# Antibody Fv designs against a Streptomyces anti-sigma factor antagonist

Target, the anti-sigma factor antagonist: MNPLAARGPHRVTLATRADCTVITLTGDMDLDHVGPLRTALQEACAAPTAPERVVIDLSRLDFCDSAGLNALLHARSLCEQHRRTLTLTDPGPQFYRLLRITGTDALFDLSYPGTPDGSPDAAR

Starting heavy (HC) and light (LC) chains, each numbered sequentially: VH: EVQLVQSGAEVKKPGSSVKVSCKASGGTLEYSKDSWVRQAPGQGLEWMGGIVLDYNMLNYAQKFQGRVTITADESTSTAYMELSSLRSEDTAVYYCARDYVDDSLRLDLSWGQGTLVTVSS VL: NFMLTQPHSVSESPGKTVTISCTRSSGSISGNHVYWYQQRPGSAPTTVIYRDNERPSGVPDRFSGSIDSSSNSASLTISGLKTEDEADYYCQSIDVENLQEVFGGGTKLTVL

Here is the predicted structure of the unmutated complex.
Amino acid sequence: MNPLAARGPHRVTLATRADCTVITLTGDMDLDHVGPLRTALQEACAAPTAPERVVIDLSRLDFCDSAGLNALLHARSLCEQHRRTLTLTDPGPQFYRLLRITGTDALFDLSYPGTPDGSPDAAR
Amino acid sequence: EVQLVQSGAEVKKPGSSVKVSCKASGGTLEYSKDSWVRQAPGQGLEWMGGIVLDYNMLNYAQKFQGRVTITADESTSTAYMELSSLRSEDTAVYYCARDYVDDSLRLDLSWGQGTLVTVSS
Amino acid sequence: NFMLTQPHSVSESPGKTVTISCTRSSGSISGNHVYWYQQRPGSAPTTVIYRDNERPSGVPDRFSGSIDSSSNSASLTISGLKTEDEADYYCQSIDVENLQEVFGGGTKLTVL
Repeated sequence: MNPLAARGPHRVTLATRADCTVITLTGDMDLDHVGPLRTALQEACAAPTAPERVVIDLSRLDFCDSAGLNALLHARSLCEQHRRTLTLTDPGPQFYRLLRITGTDALFDLSYPGTPDGSPDAAR
Repeated sequence: EVQLVQSGAEVKKPGSSVKVSCKASGGTLEYSKDSWVRQAPGQGLEWMGGIVLDYNMLNYAQKFQGRVTITADESTSTAYMELSSLRSEDTAVYYCARDYVDDSLRLDLSWGQGTLVTVSS
Repeated sequence: NFMLTQPHSVSESPGKTVTISCTRSSGSISGNHVYWYQQRPGSAPTTVIYRDNERPSGVPDRFSGSIDSSSNSASLTISGLKTEDEADYYCQSIDVENLQEVFGGGTKLTVL
């Protein structure tokens, strides 16, 4: 992560661990802000030495639209192609509504480690 | 309860355009997908496209790409579908359908009453 | 692109159970949610099942939906058939990769 890149309200950070890559989304993922996300996903899902597990932390994501969703759908295909797993954690209500209205919610592995029953209650 | 009311039937000449409206009463377009589906006489349902304004999402069926334009006006809770370069095989009933996610994350899908568009010379 | 294939027609007696199939030609039907619509003659469609097996408010519990991954198909089952169930039934699924929606060809249910 570039420290200067972390100063804005809209950012993508990537942390590589021994058994997974964690991508953290902060702020908005729309057409103007999705470029760094596409780059991080390409690195996490396709790089030859990247770990098998890819985790996208959505706990700080404020807004995502079709541009952000398209990036995530592409990442799903890319991870499948490279035999990697993709998990989205802590989706907020705005993001989960996008999945519901588009019918894409069942395509993603959603996790709520901070929520006891796995519901999107924390998204309220 | 949201009701969808469509504009009235139209008779059009080949080569012209038609614009059908779909107004939601008692609600807004917030967090909804407005889809357009047509049904030619004696035929099945055919998807034309849809819009989710809140998510900057607009999709057209490949068959209609270049001839269909779907828009929405949130201030009037109205969605529109315009089909250009009309020909006789475009004679159909045109439906709007609204898919809405409530605060409990349940989907609620409603259909408009349909708008007959007849294309004849 | 894929197709959803439904039988052209089915018939059954009042009080009995009918199942209407919807088979997807390519790609998995699982995870691409299936919707079912009822259309009586001269009327707009109404939704009887969304997201594979969920019923909208007001739809009787004798309507049920299911997915069979092994045959790559969805089914609408109507038990306790009533004459008012006579209608055309359409399945729909989404091509989530291309955000395209596809309808099945429709099934005419006759209740005799």

All structures and outcomes here were computed rather than measured, so every effect on binding is a prediction.

## HC CDR3 and the target helix around R97

The first design, HC V101A, left predicted binding about the same. The valine in CDR3 had rested against target R100 and I101 and made a backbone hydrogen bond to R97, whereas alanine only leaned on R97. Those valine contacts seemed dispensable, but the starting design stayed in place.

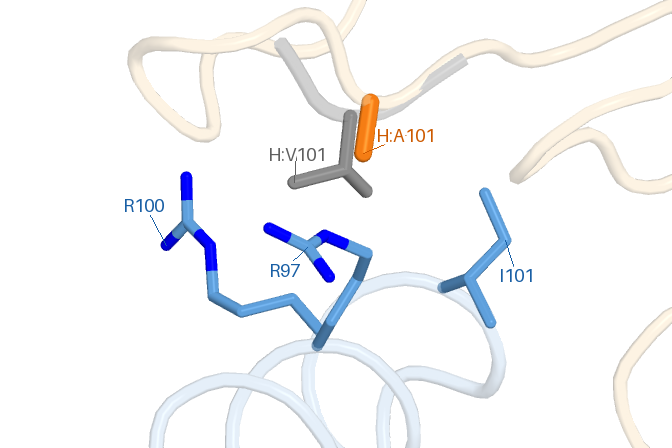
HC V101A is shown with the old side chain in gray, the new one in orange, and target R97, R100 and I101 in blue. Each close-up shows one of several predicted models, with close polar atoms joined by dashes; the text counts only contacts that most of the models share.

HC K33L+L53P+V101A+L105F was neither favored nor disfavored by the calculation, and was set aside. HC L33 met target I101 as the lysine had, HC position 53 still made no steady contact, and HC A101 lost the packing against target R100. HC F105 spread over more of the helix than leucine had, while HC Y55 lost touch with target I101. Gains and losses may have cancelled.

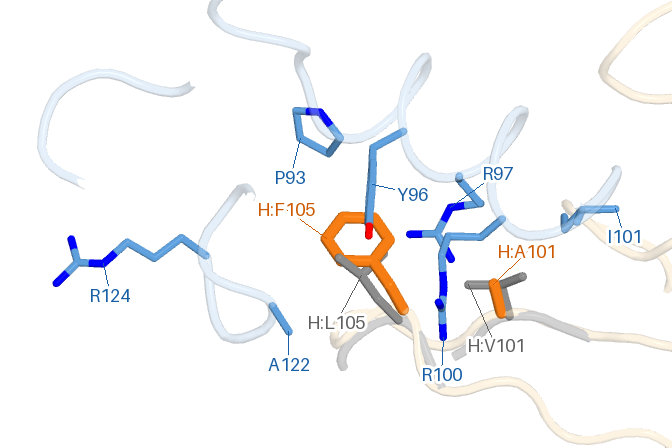
HC L105F and V101A are shown with target P93, Y96, R97, R100 and I101.

Made alone, HC L105F was predicted to improve binding and was carried forward. Leucine had lain against target Y96. Phenylalanine also reached P93, R97 and A122, and kept the backbone hydrogen bond to R100. Its broad ring probably covered this face of the helix better, outweighing the loss of the HC V101 hydrogen bond to target R97. The accompanying changes in the previous design had apparently masked the benefit.

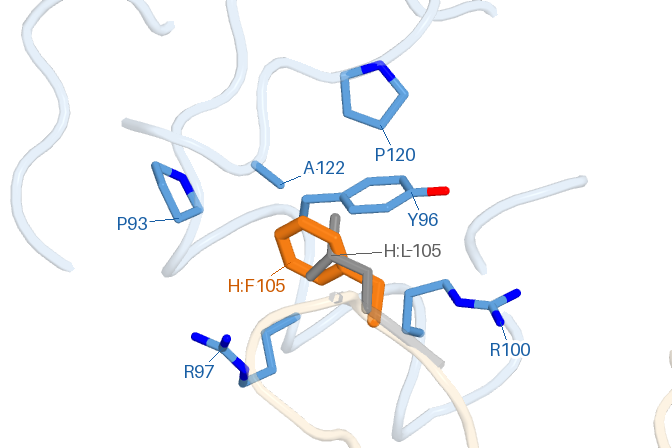
HC L105F is shown with target P93, Y96, R97, R100 and A122.

## HC CDR2 beside target D65 and S66

With HC N56D, the modelled interaction got weaker than in the best design so far. Asparagine had sat against target D65 and hydrogen bonded to it. Aspartate kept the backbone bond to target S66, but put a negative charge beside D65 in place of a hydrogen bond donor, which likely explained the penalty. Asparagine was retained.

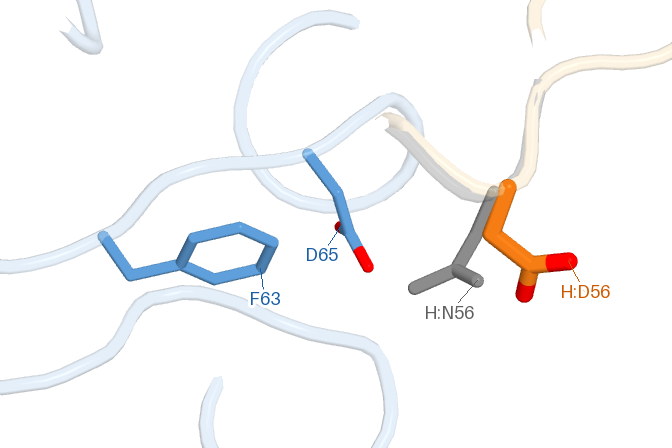
HC N56D is shown with target F63 and D65.

HC M57Q was expected to reduce affinity sharply and was dropped. Methionine had spanned target S66 and T102, while glutamine reached only S66. Nearby, HC Y55 lost its hydrogen bond to the target L98 backbone, and HC N56 lost its packing with target D65. A polar amide seemed a poor substitute for a flexible, nonpolar side chain that may have helped seat the whole loop.

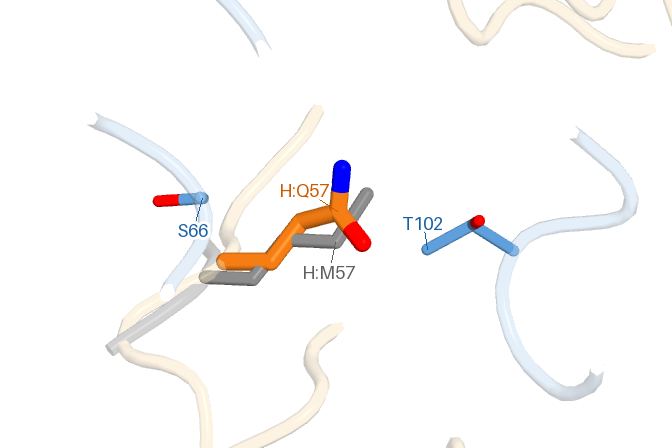
HC M57Q is shown with target S66 and T102.

## Both chains around target R100 to L107

The calculation favored LC R51N, which joined the best design so far. This CDR2 arginine had formed a salt bridge with target D105 and a hydrogen bond to the R100 backbone, but it also lay near the positive charge of R100. Asparagine gave up both bonds and only grazed R100, and HC N56, HC D99 and LC H33 lost contacts too. Relief of the repulsion plausibly outweighed these losses.

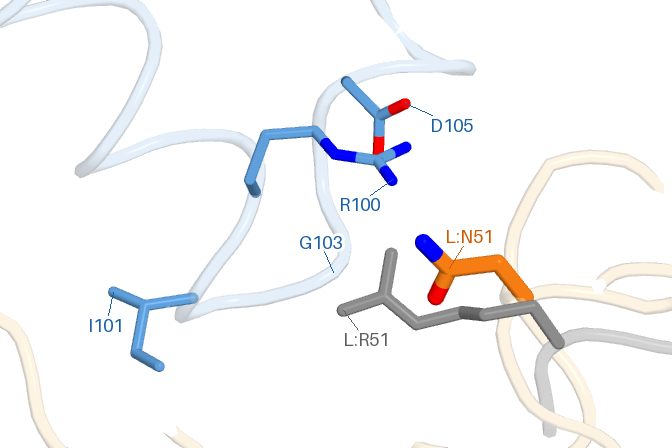
LC R51N is shown with target R100, I101, G103 and D105.

LC H33Y, in CDR1, made no appreciable difference to predicted affinity and was not adopted. Like histidine, tyrosine touched target G103 and hydrogen bonded to D105. Its larger ring added packing against D105 and A106, with no evident benefit.

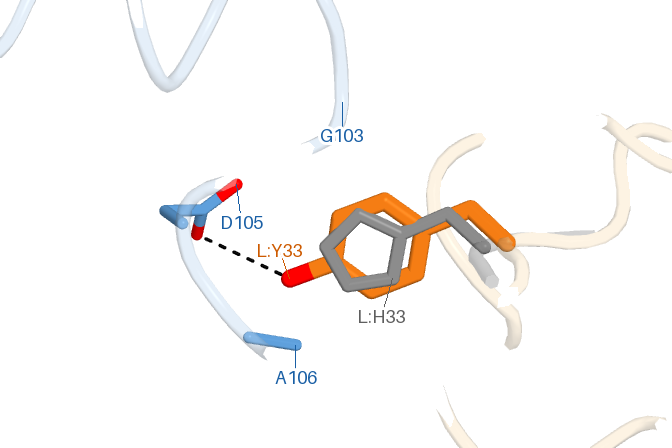
LC H33Y is shown with target G103, D105 and A106.

The design combining HC D34T+V52I with LC G31I+H33Y was predicted to bind more tightly, and all four changes were kept. HC position 34 had no steady target contact before or after, and HC I52 met target I101 as valine had. LC I31 brushed target L107, where glycine had also skimmed G103 and A106, and LC Y33 again made its broader contact.

Elsewhere, HC N56 regained its packing with target D65, HC Y55 lost hydrogen bonds to target S66 and L98, and LC E54 lost a salt bridge to target R100. The contacts did not clearly explain the gain, and no single change could be credited.

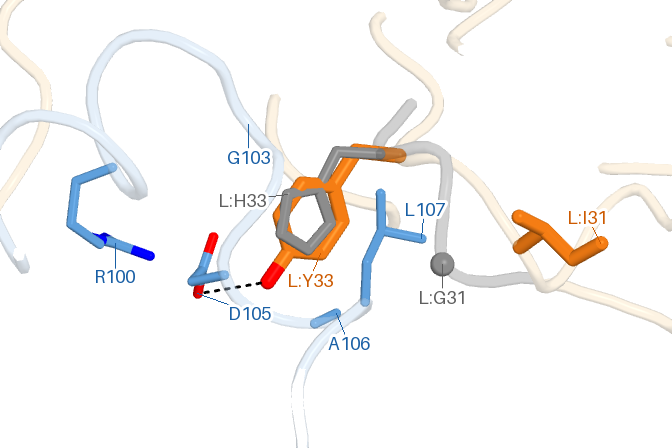
LC H33Y and G31I are shown with target G103, D105, A106 and L107.

HC K33V+I52F+D102Q+L107Q was predicted to impair binding severely and was discarded. Beforehand, HC I52 and, faintly, HC K33 had touched target I101. HC D102 had made a backbone hydrogen bond to target R97, and HC L107 had grazed target R100. The altered antibody could not be placed reliably on the target, so the cause remained unresolved.

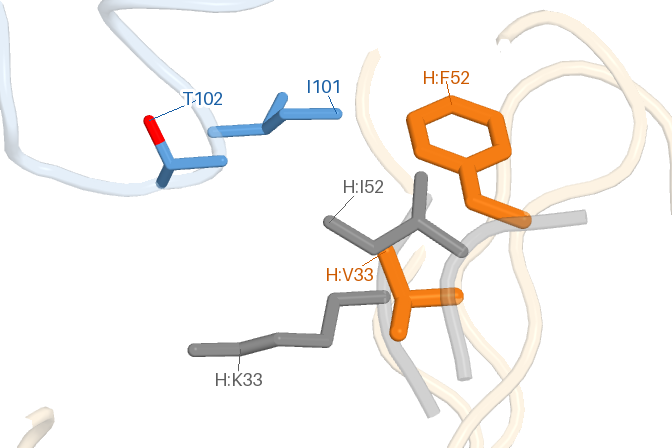
HC I52F and K33V are shown with target I101 and T102.

HC K33L+D54F+N56G together with LC N51R made the modelled interaction much weaker, and none of these changes was kept. HC L33 pressed more closely on target I101, and HC F54 turned a faint contact with target F63 into packing against F63 and Q94. However, HC G56 lost the asparagine's hold on target D65, and HC Y55 came away from target D65 and I101. LC R51 restored both the salt bridge to target D105 and the like charge near R100. The changes at HC 56 and LC 51 were plausible causes given earlier designs, though neither was isolated here.

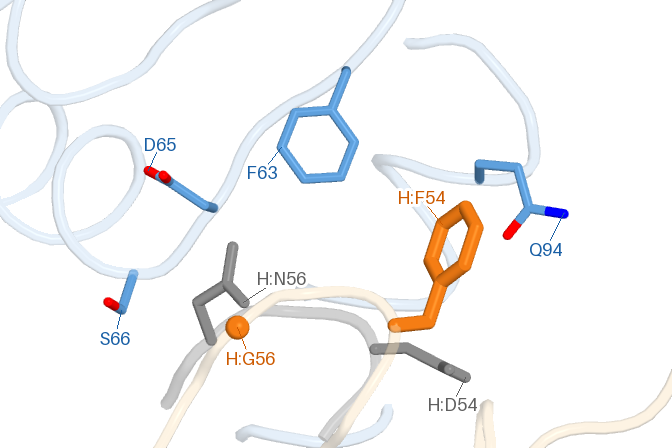
HC N56G and D54F are shown with target F63, D65, S66 and Q94.

Expected affinity held steady with LC N51Q, so asparagine stayed. Glutamine turned a glancing contact with target R100 into a hydrogen bond. That both neutral amides fared alike suggested that avoiding a positive charge here mattered more than adding a bond.

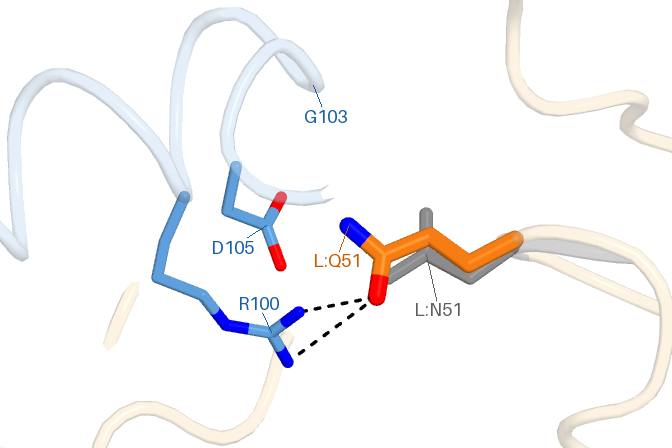
LC N51Q is shown with target R100, G103 and D105.

LC I94L, in CDR3, was neutral in the calculation and was left out. Both isomers only skimmed target T102, so the difference in shape probably had little to act on.

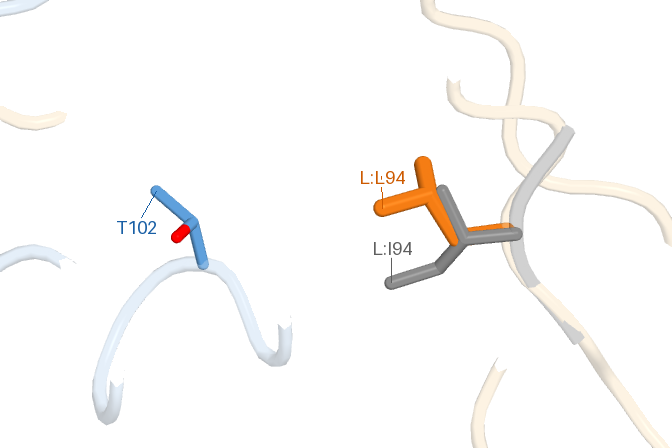
LC I94L is shown with target T102.

## HC side chains along target P93 to I101

HC F105Y was predicted to bind about as tightly as the best design so far, which kept phenylalanine. Tyrosine preserved the contacts with target Y96, R97 and R100 and traded P93 for P120, while HC Y55 gained contact with target R97. Either aromatic ring appeared to suit the site.

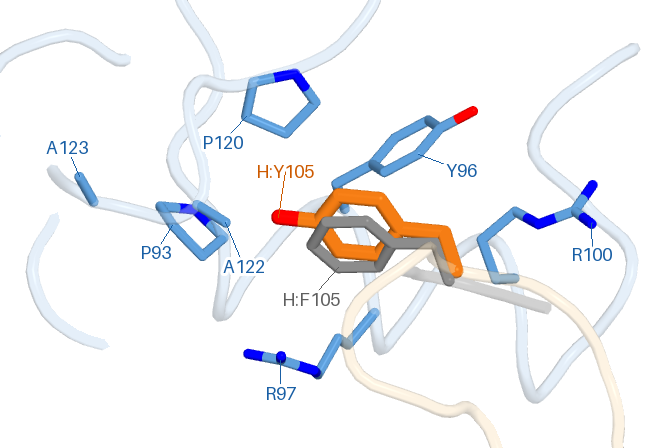
HC F105Y is shown with target P93, Y96, R97, R100 and P120.

The reversion HC F105L was disfavored by the calculation and was not kept. Leucine still touched target Y96 and R97 and made the backbone bond to R100, but no longer reached P93. Together with the tyrosine result, this pointed to broad aromatic coverage as the useful feature, more than P93 itself.

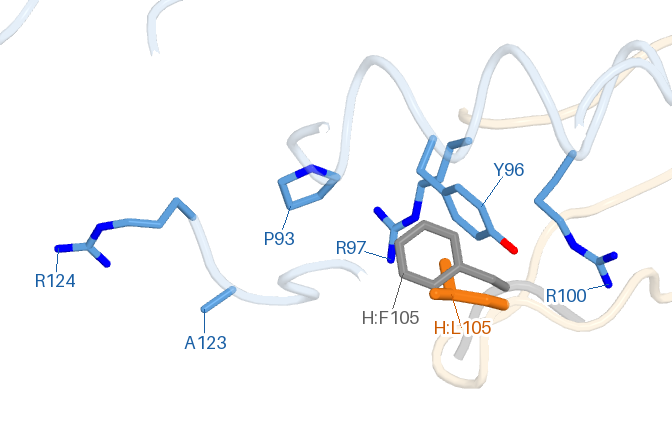
HC F105L is shown with target P93, Y96, R97 and R100.

The HC V101Q design was predicted to bind more weakly, so valine remained. Glutamine stayed against target R97 and R100 and added a backbone hydrogen bond to R97, but lost I101. HC Y55 also regained its bond to the target L98 backbone. Since alanine had earlier lost target I101 without penalty, glutamine's length or polarity was the likelier problem.

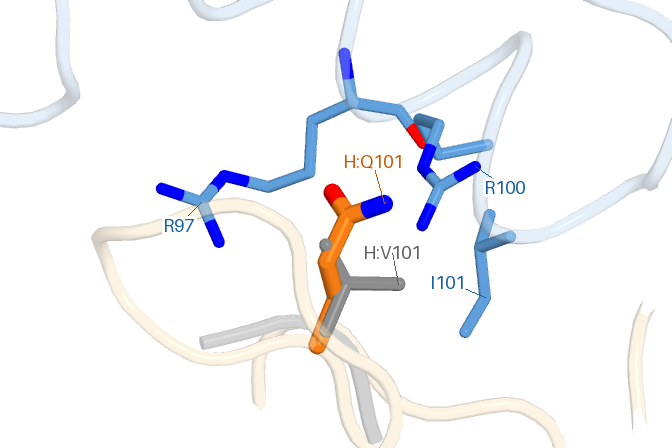
HC V101Q is shown with target R97, R100 and I101.

HC K33F, in CDR1, was expected to reduce affinity greatly and was rejected. Lysine had only brushed target I101, while phenylalanine settled against it, so the contacts did not explain the loss. The ring's bulk or the missing charge may have disturbed neighboring loops.

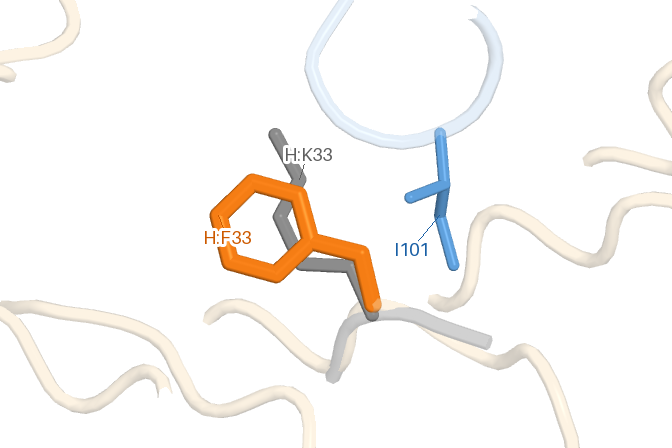
HC K33F is shown with target I101.

## The whole interface

The best design overall carried HC D34T+V52I+L105F and LC G31I+H33Y+R51N. It was predicted to bind far more tightly than the starting design, with a confidently modelled interface.

Final sequences: VH: EVQLVQSGAEVKKPGSSVKVSCKASGGTLEYSKTSWVRQAPGQGLEWMGGIILDYNMLNYAQKFQGRVTITADESTSTAYMELSSLRSEDTAVYYCARDYVDDSFRLDLSWGQGTLVTVSS VL: NFMLTQPHSVSESPGKTVTISCTRSSGSISINYVYWYQQRPGSAPTTVIYNDNERPSGVPDRFSGSIDSSSNSASLTISGLKTEDEADYYCQSIDVENLQEVFGGGTKLTVL

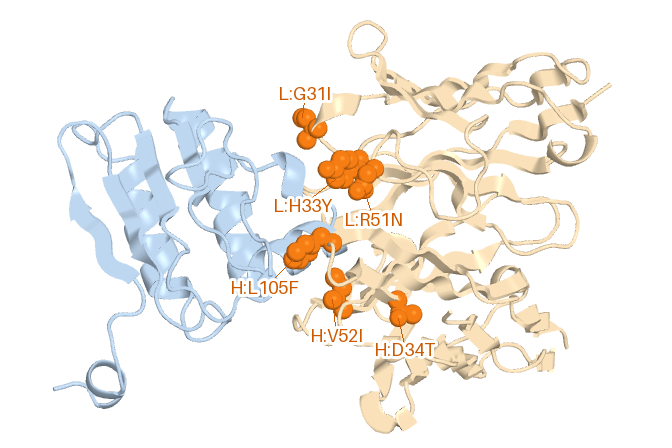
The final complex is shown with the target in pale blue, the binder in pale orange, and side chains that differ from the start as orange spheres.

The predictions favored a heavy chain that covered the target helix from P93 to I101, with an aromatic ring at HC 105 and a small nonpolar side chain at HC 101. HC Y31, D102 and D103 gathered around target R97, and HC Y55 reached from the helix to the D65 loop, though none of these was varied alone. Beside that loop, the calculation preferred a neutral hydrogen bond donor, asparagine, at HC 56 and a nonpolar methionine at HC 57.

On the light chain, it favored a neutral amide at LC 51, facing target R100. LC Y33 covered target G103, D105 and A106, but was favored only as part of the set with LC I31, HC T34 and HC I52. The predictions argued against a negative charge at HC 56, arginine at LC 51, glutamine at HC 57 or 101, and phenylalanine in place of HC K33.